Mutation review of a nanobody against a cyanobacterial tetratricopeptide repeat protein

The target was a tetratricopeptide repeat protein from Cyanophyceae.

Target sequence: MSQQLPSITLQTSTAQMALSLLESGNYHQALQVFQQVADRDRTLDDSVNQAVCLLHLDQPEAALEICNQTLELSAAHPQAWLFKGVALYRLGQYDEAYACYAQAAAIADQQTPHPTQRPWARCWQALKTVTKRFSA

Starting nanobody, numbered sequentially along the chain: QVKLQQSGGGLVQPGGSLRLSCAASESVIENNIVGWYRQAPGNQRELVATITPDGRTRYADSVKGRFTISRDNAKNTVYLQMNNLEPGDTAVYYCNLIDFARLANPKYYWGQGTQVTVSS

Predicted structure:
Amino acid sequence: MSQQLPSITLQTSTAQMALSLLESGNYHQALQVFQQVADRDRTLDDSVNQAVCLLHLDQPEAALEICNQTLELSAAHPQAWLFKGVALYRLGQYDEAYACYAQAAAIADQQTPHPTQRPWARCWQALKTVTKRFSA
Amino acid sequence: QVKLQQSGGGLVQPGGSLRLSCAASESVIENNIVGWYRQAPGNQRELVATITPDGRTRYADSVKGRFTISRDNAKNTVYLQMNNLEPGDTAVYYCNLIDFARLANPKYYWGQGTQVTVSS
Repeated sequence: MSQQLPSITLQTSTAQMALSLLESGNYHQALQVFQQVADRDRTLDDSVNQAVCLLHLDQPEAALEICNQTLELSAAHPQAWLFKGVALYRLGQYDEAYACYAQAAAIADQQTPHPTQRPWARCWQALKTVTKRFSA
Repeated sequence: QVKLQQSGGGLVQPGGSLRLSCAASESVIENNIVGWYRQAPGNQRELVATITPDGRTRYADSVKGRFTISRDNAKNTVYLQMNNLEPGDTAVYYCNLIDFARLANPKYYWGQGTQVTVSS
């Protein structure tokens, strides 16, 4: 059976092709295909992936602009914060870049359940260590 | 999938020192953004220190000169050396790794947390 094309919107099929090119390291081709996605069909992820292509192609100013536009539409997009940080870092704006990295990590943590991070389990480990240290 | 295992921490007196460790299950420390965060009860998680692939470091103003982030890429481990500890440093400390080097879909990993308590 030959590979089936997606039967959903053209934007989804075009964006999936661009993402595949990006993942295989074909950044110039991926960028060209991302640029063919019509604005009304473009997702926030498509825009961020276009910025990733631009960063790999040493165009951090263009990547920064796209990340800022994405964040205007959704401030809760962790990858947009991350790659804004990468763009700023390449532009030499290190303090702003680190703030963006921290924002990306915080948003991703808020969006991911962390049952193994319950404090009581880690507090008991720390308490056992302290008890041995001070009782000797 | 990357797993971050933290160690270190505990109860110390003001002025004391602790060294936190965060070991990665895979060889990912060298090429990614790695950092330490802390969260005291009732507060938001805050950045303490971060190190980037090129070795640049950044510290929160409250810990500059007292804390040092470092890494040992051969051991896949990042460290936080904490000197001259103050009661305000009491928090659960988390290491974090942002894996974004070549991926269109970056991954965010957190260690399990370790308690640091500074009290006389």

All structures and binding changes described here were predicted by computer, not measured in the laboratory.

Round 1 made Thr57Arg and Phe100Leu in the starting nanobody, the initial reference. Thr57 in CDR2 grazed target Tyr98, and Phe100 in CDR3 rested on target Val86. There was reason to expect that the pair made binding neither stronger nor weaker, so the reference stood. In a shifted pose, Arg57 remained peripheral and Leu100 met target Leu82, perhaps trading one hydrophobic contact for a comparable one.

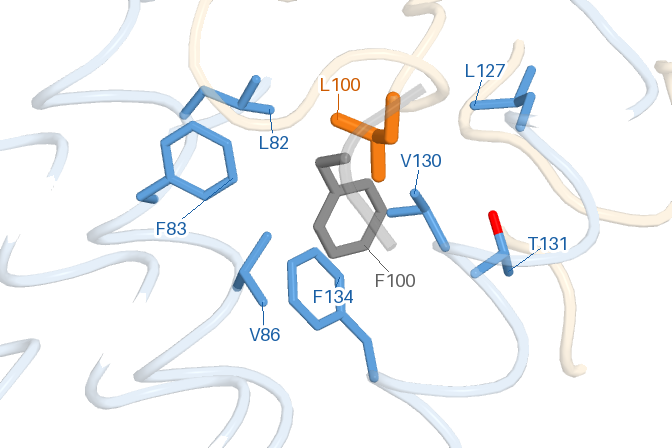
Phe100Leu, with the old side chain in gray, the new in orange, and target residues including Leu82, Phe83 and Val86 in blue. Only one of the repeated predictions is pictured each time, with dashes for its possible hydrogen bonds; the text counts only contacts that most of the models share.

Round 2 combined Phe100Leu with Pro106Phe in CDR3. Phe100 touched target Val86, while Pro106 lay against target Gln79, Leu82 and Phe83. The pair seemed strongly unfavorable to predicted binding and was dropped. No reliable complex emerged. Since Leu100 had been tolerated before, suspicion fell on replacing the compact, loop-stiffening proline with a bulky ring.

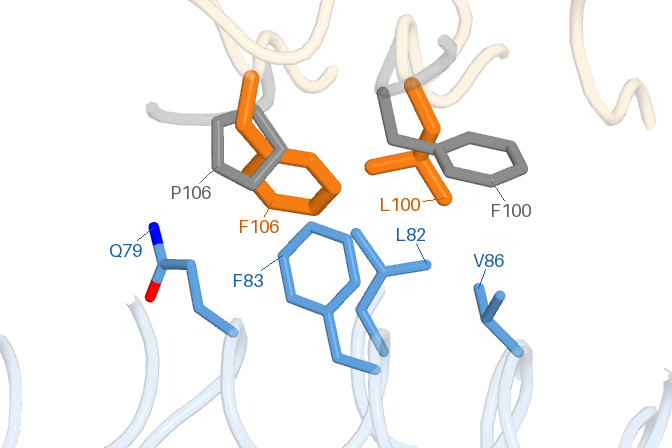
Pro106Phe and Phe100Leu, overlaid on the earlier pose, with target Gln79, Leu82, Phe83 and Val86.

Round 3 introduced Arg58Tyr and Phe100Met. Arg58 in CDR2 formed a salt bridge with target Asp95 and leaned on target Tyr98; Phe100 touched target Val86. Predicted affinity improved greatly, and this variant became the reference. The pose shifted, with Tyr58 against target Tyr98, Met100 against target Leu82 and Phe83, and binder Tyr108 newly reaching target Ala105. Better hydrophobic packing may have outweighed the lost salt bridge, though neither mutation could be credited alone.

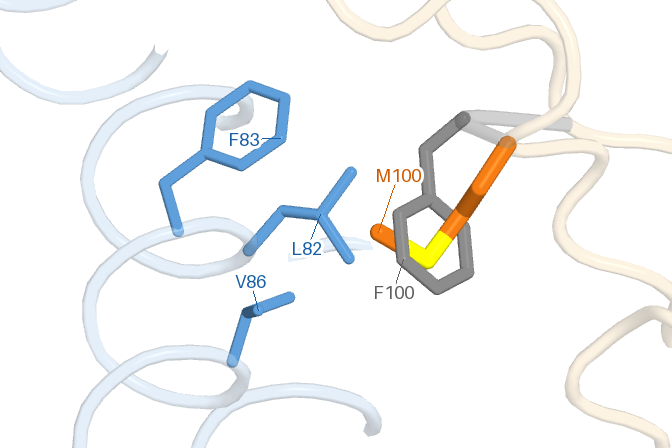
Phe100Met with target Leu82, Phe83 and Val86.

Round 4 tested Arg56Trp and Tyr108Met. Arg56 in CDR2 lay among target Tyr89, Tyr94 and Tyr98, and Tyr108 in CDR3 covered target Ala104, Ala105 and Ala108. Set against the reference, the variant was far inferior in modelled binding and was discarded. Its placement was too uncertain for contacts to explain the loss or single out either mutation.

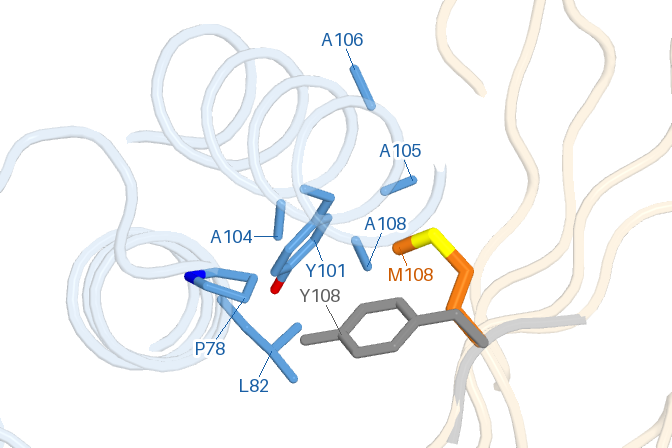
Tyr108Met, overlaid on the earlier pose, with target residues including Ala104, Ala105 and Ala108.

Round 5 paired Arg56Trp with Met100Tyr. Arg56 sat in the target's tyrosine cluster, and Met100 touched target Leu82 and Phe83. The change badly hurt predicted binding and was not kept. In an altered pose, Trp56 contacted target Tyr89 and Tyr94 and made a backbone hydrogen bond with target Tyr98, while Tyr100 touched target Val86 instead of methionine's partners. One or both rigid rings may have fitted less well than the flexible chains they replaced.

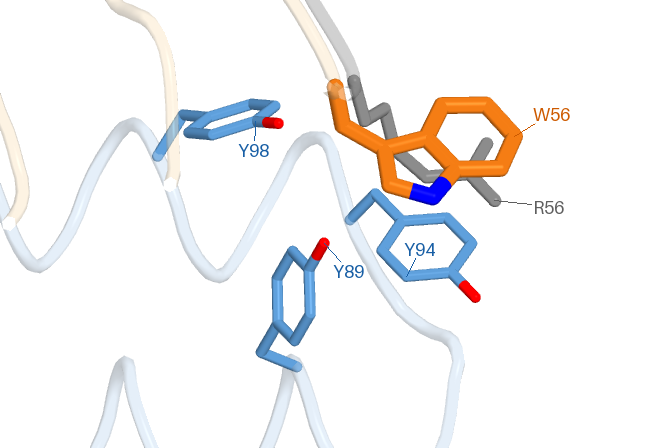
Arg56Trp with target Tyr89, Tyr94 and Tyr98.

Round 6 made the single mutation Leu103Trp in CDR3, where leucine contacted target Val52, His56 and Phe83. The mutant was predicted to bind far more tightly and became the reference. As the pose adjusted, Trp103 kept those partners and added target Leu55 and Val86. The broad indole ring probably filled a largely hydrophobic site that leucine had only partly covered.

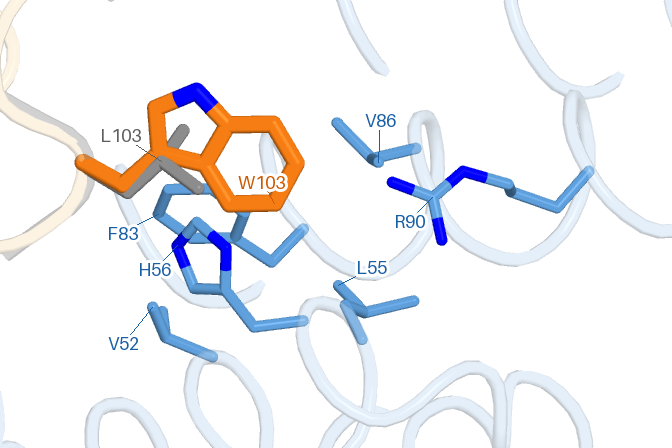
Leu103Trp with target Val52, Leu55, His56, Phe83, Val86 and Arg90.

Round 7 tried Thr52Phe and Trp103Met. Thr52 in CDR2 hydrogen-bonded to target Tyr89 and nestled against it and Tyr98, while Trp103 spanned the site just described. There was reason to expect much weaker binding, and the reference stayed. The binder shifted, and Phe52 touched target Tyr89 and Tyr101 without the hydrogen bond. Met103 missed target Leu55 and Val86, and binder Ile98 left target Tyr101. Both mutations plausibly contributed.

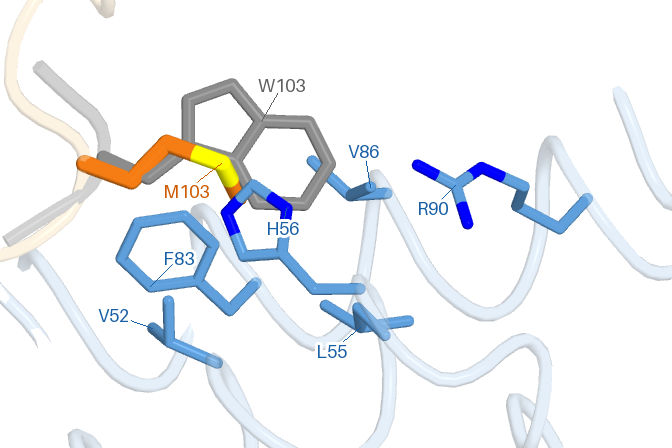
Trp103Met with target Val52, Leu55, His56, Phe83, Val86 and Arg90.

Round 8 combined Trp103Leu with Tyr108Phe. Trp103 filled its hydrophobic site, and Tyr108 covered the target's alanine patch. In the prediction, the pair appeared highly unfavorable to binding, and it was set aside. Phe108 kept the alanines and added target Pro78 and Leu82, and binder Pro106 gained target Phe83. However, Leu103 fell short of target Leu55 and Val86, while binder Leu47 and Met100 lost target Tyr98 and Phe83, respectively. Given round 6, removing tryptophan was the likelier cause.

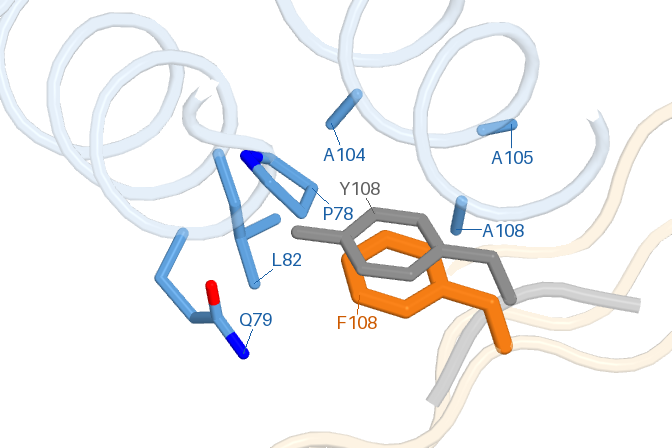
Tyr108Phe with target Pro78, Gln79, Leu82, Ala104, Ala105 and Ala108.

Round 9 tested Ile98Leu alone, at a CDR3 position that touched target Leu82 and Tyr101. Computed affinity diminished sharply versus the reference, so isoleucine stayed. The variant had no trustworthy pose to inspect. Because the two residues are equal in size and similarly hydrophobic, the loss suggested that isoleucine's branching near the backbone mattered for packing or loop shape.

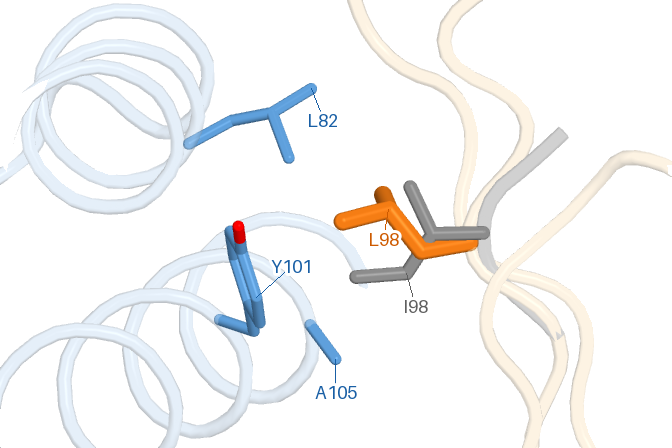
Ile98Leu, overlaid on the earlier pose, with target Leu82, Tyr101 and Ala105.

Round 10 made Met100Phe and Tyr108Gln. Met100 by then touched target Leu82, Phe83 and Val86, and Tyr108 lay on the alanine patch. Compared with the reference, the variant's predicted binding was far poorer, and it was rejected. Its contacts could not be established. A polar amide may have suited the alanine methyl groups poorly, but the return of phenylalanine could also have contributed.

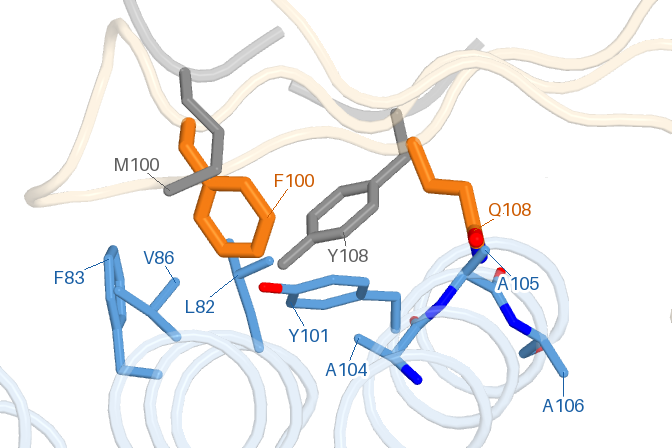
Tyr108Gln and Met100Phe, overlaid on the earlier pose, with target residues including Leu82, Phe83, Ala104 and Ala105.

Round 11 introduced Pro106Arg, where proline rested against target Gln79 and Leu82. The change severely hurt modelled binding and was dropped. No dependable binding geometry was found. As with phenylalanine at this position, a larger side chain and the loss of proline's backbone constraint may have disturbed CDR3.

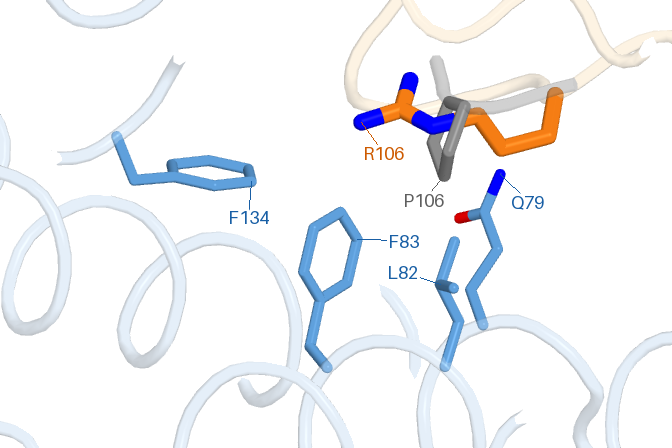
Pro106Arg with target Gln79, Leu82, Phe83 and Phe134.

Round 12 paired Thr50Ser with Ala104Ser. Thr50 in CDR2 touched target Tyr98, and the binder's Ala104 in CDR3 touched target Leu22. The mutant was expected to bind more tightly than the reference and replaced it. Ser50 stayed on target Tyr98, while Ser104 met target Glu23 and hydrogen-bonded to it. Target Tyr98 also gained a hydrogen bond with binder Thr52 and a backbone hydrogen bond with binder Arg56. These polar contacts probably helped, although the two mutations were never separated.

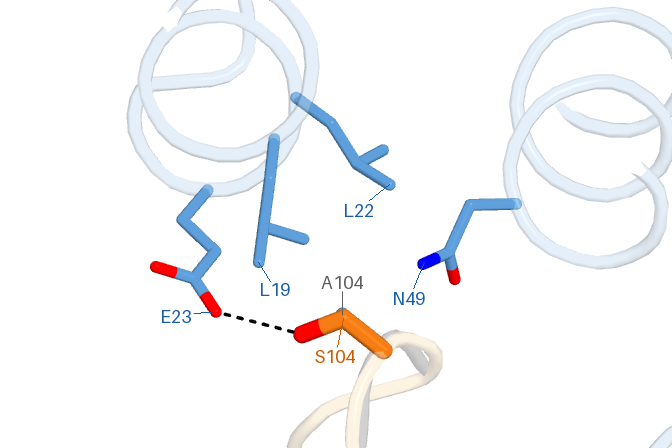
Ala104Ser with target Leu19, Leu22, Glu23 and Asn49.

Round 13 combined Arg56Trp and Ile98Leu. Arg56 lay against target Tyr89 and Tyr94, with a hydrogen bond to the latter and a backbone one to target Tyr98; Ile98 touched target Leu82 and Tyr101. There were grounds to expect far weaker binding, and neither mutation was kept. The complex could not be modelled with confidence. Ile98Leu might have sufficed for the loss, judging by round 9, so tryptophan's own effect remained unresolved.

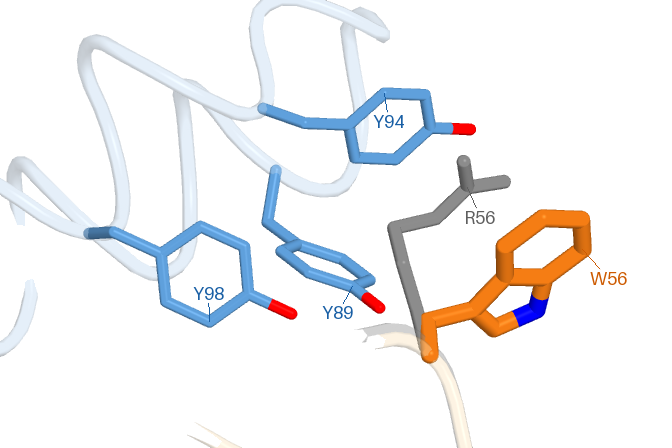
Arg56Trp, overlaid on the earlier pose, with target Tyr89, Tyr94 and Tyr98.

Round 14 tested Tyr108Asp, replacing the ring that covered target Ala104, Ala105 and Ala108. Placed in the reference, it seemed very unfavorable to predicted binding and was abandoned. Without a credible pose, the reason could only be inferred: a short, charged side chain would cover little of this nonpolar patch and be costly to bury there.

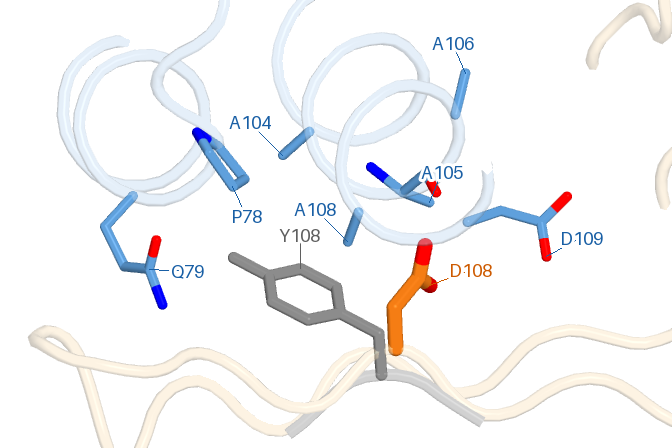
Tyr108Asp, overlaid on the earlier pose, with target residues including Ala104, Ala105, Ala108 and Asp109.

Round 15 made Ser50Asp and Trp103Phe. Ser50 touched target Tyr98, and Trp103 contacted target Val52, Leu55, His56, Phe83 and Val86. Predicted affinity fell steeply, leaving the reference unchanged. In a shifted pose, Asp50 still met target Tyr98, but Phe103 missed target Leu55 and Val86, and binder Ser104 lost its hydrogen bond to target Glu23. The smaller ring was a likely cause, possibly compounded by the new charge.

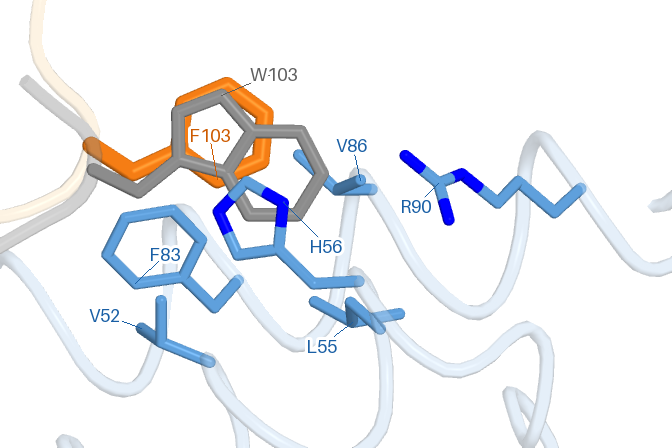
Trp103Phe with target Val52, Leu55, His56, Phe83, Val86 and Arg90.

The best design overall came from round 12 and carried Thr50Ser, Arg58Tyr, Phe100Met, Leu103Trp and Ala104Ser. Its interface was modelled confidently, and its predicted binding was far better than that of the starting nanobody.

Final sequence: QVKLQQSGGGLVQPGGSLRLSCAASESVIENNIVGWYRQAPGNQRELVASITPDGRTYYADSVKGRFTISRDNAKNTVYLQMNNLEPGDTAVYYCNLIDMARWSNPKYYWGQGTQVTVSS

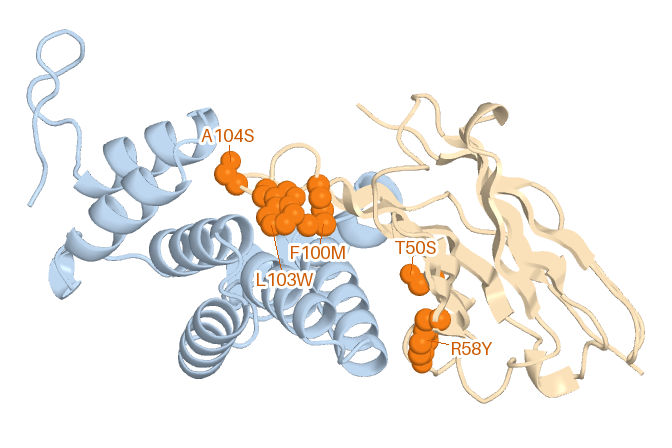
The final complex, with the target in pale blue, the binder in pale orange, and side chains that differ from the start as orange spheres.

The predictions favored a CDR3 closely fitted to the target's hydrophobic helical surface. The clearest preference was for binder Trp103, which reached target Leu55 and Val86 where leucine, methionine and phenylalanine did not. They also favored the beta-branched Ile98 against target Leu82 and Tyr101, the compact Pro106 against target Gln79 and Leu82, and the aromatic Tyr108 over the target's alanines. Flexible Met100 near target Phe83 and the Ser104 hydroxyl beside target Glu23 each had support only as part of a pair.

In CDR2, the favored design engaged target Tyr89, Tyr94 and Tyr98 through the small polar Ser50, Thr52 and Asp54, together with Arg56 and Tyr58. Further contacts, never varied, came from binder Ile33, Tyr37, Leu47 and Trp110, and from a salt bridge between binder Arg45 and target Asp109.

The predictions argued most directly against Ile98Leu, Pro106Arg and Tyr108Asp, and against shrinking Trp103. Bulky rings at binder positions 52, 56, 100 and 106, aspartate at 50, and methionine or glutamine at 108 also accompanied large predicted losses, but always alongside another mutation, so the case for avoiding them was less certain.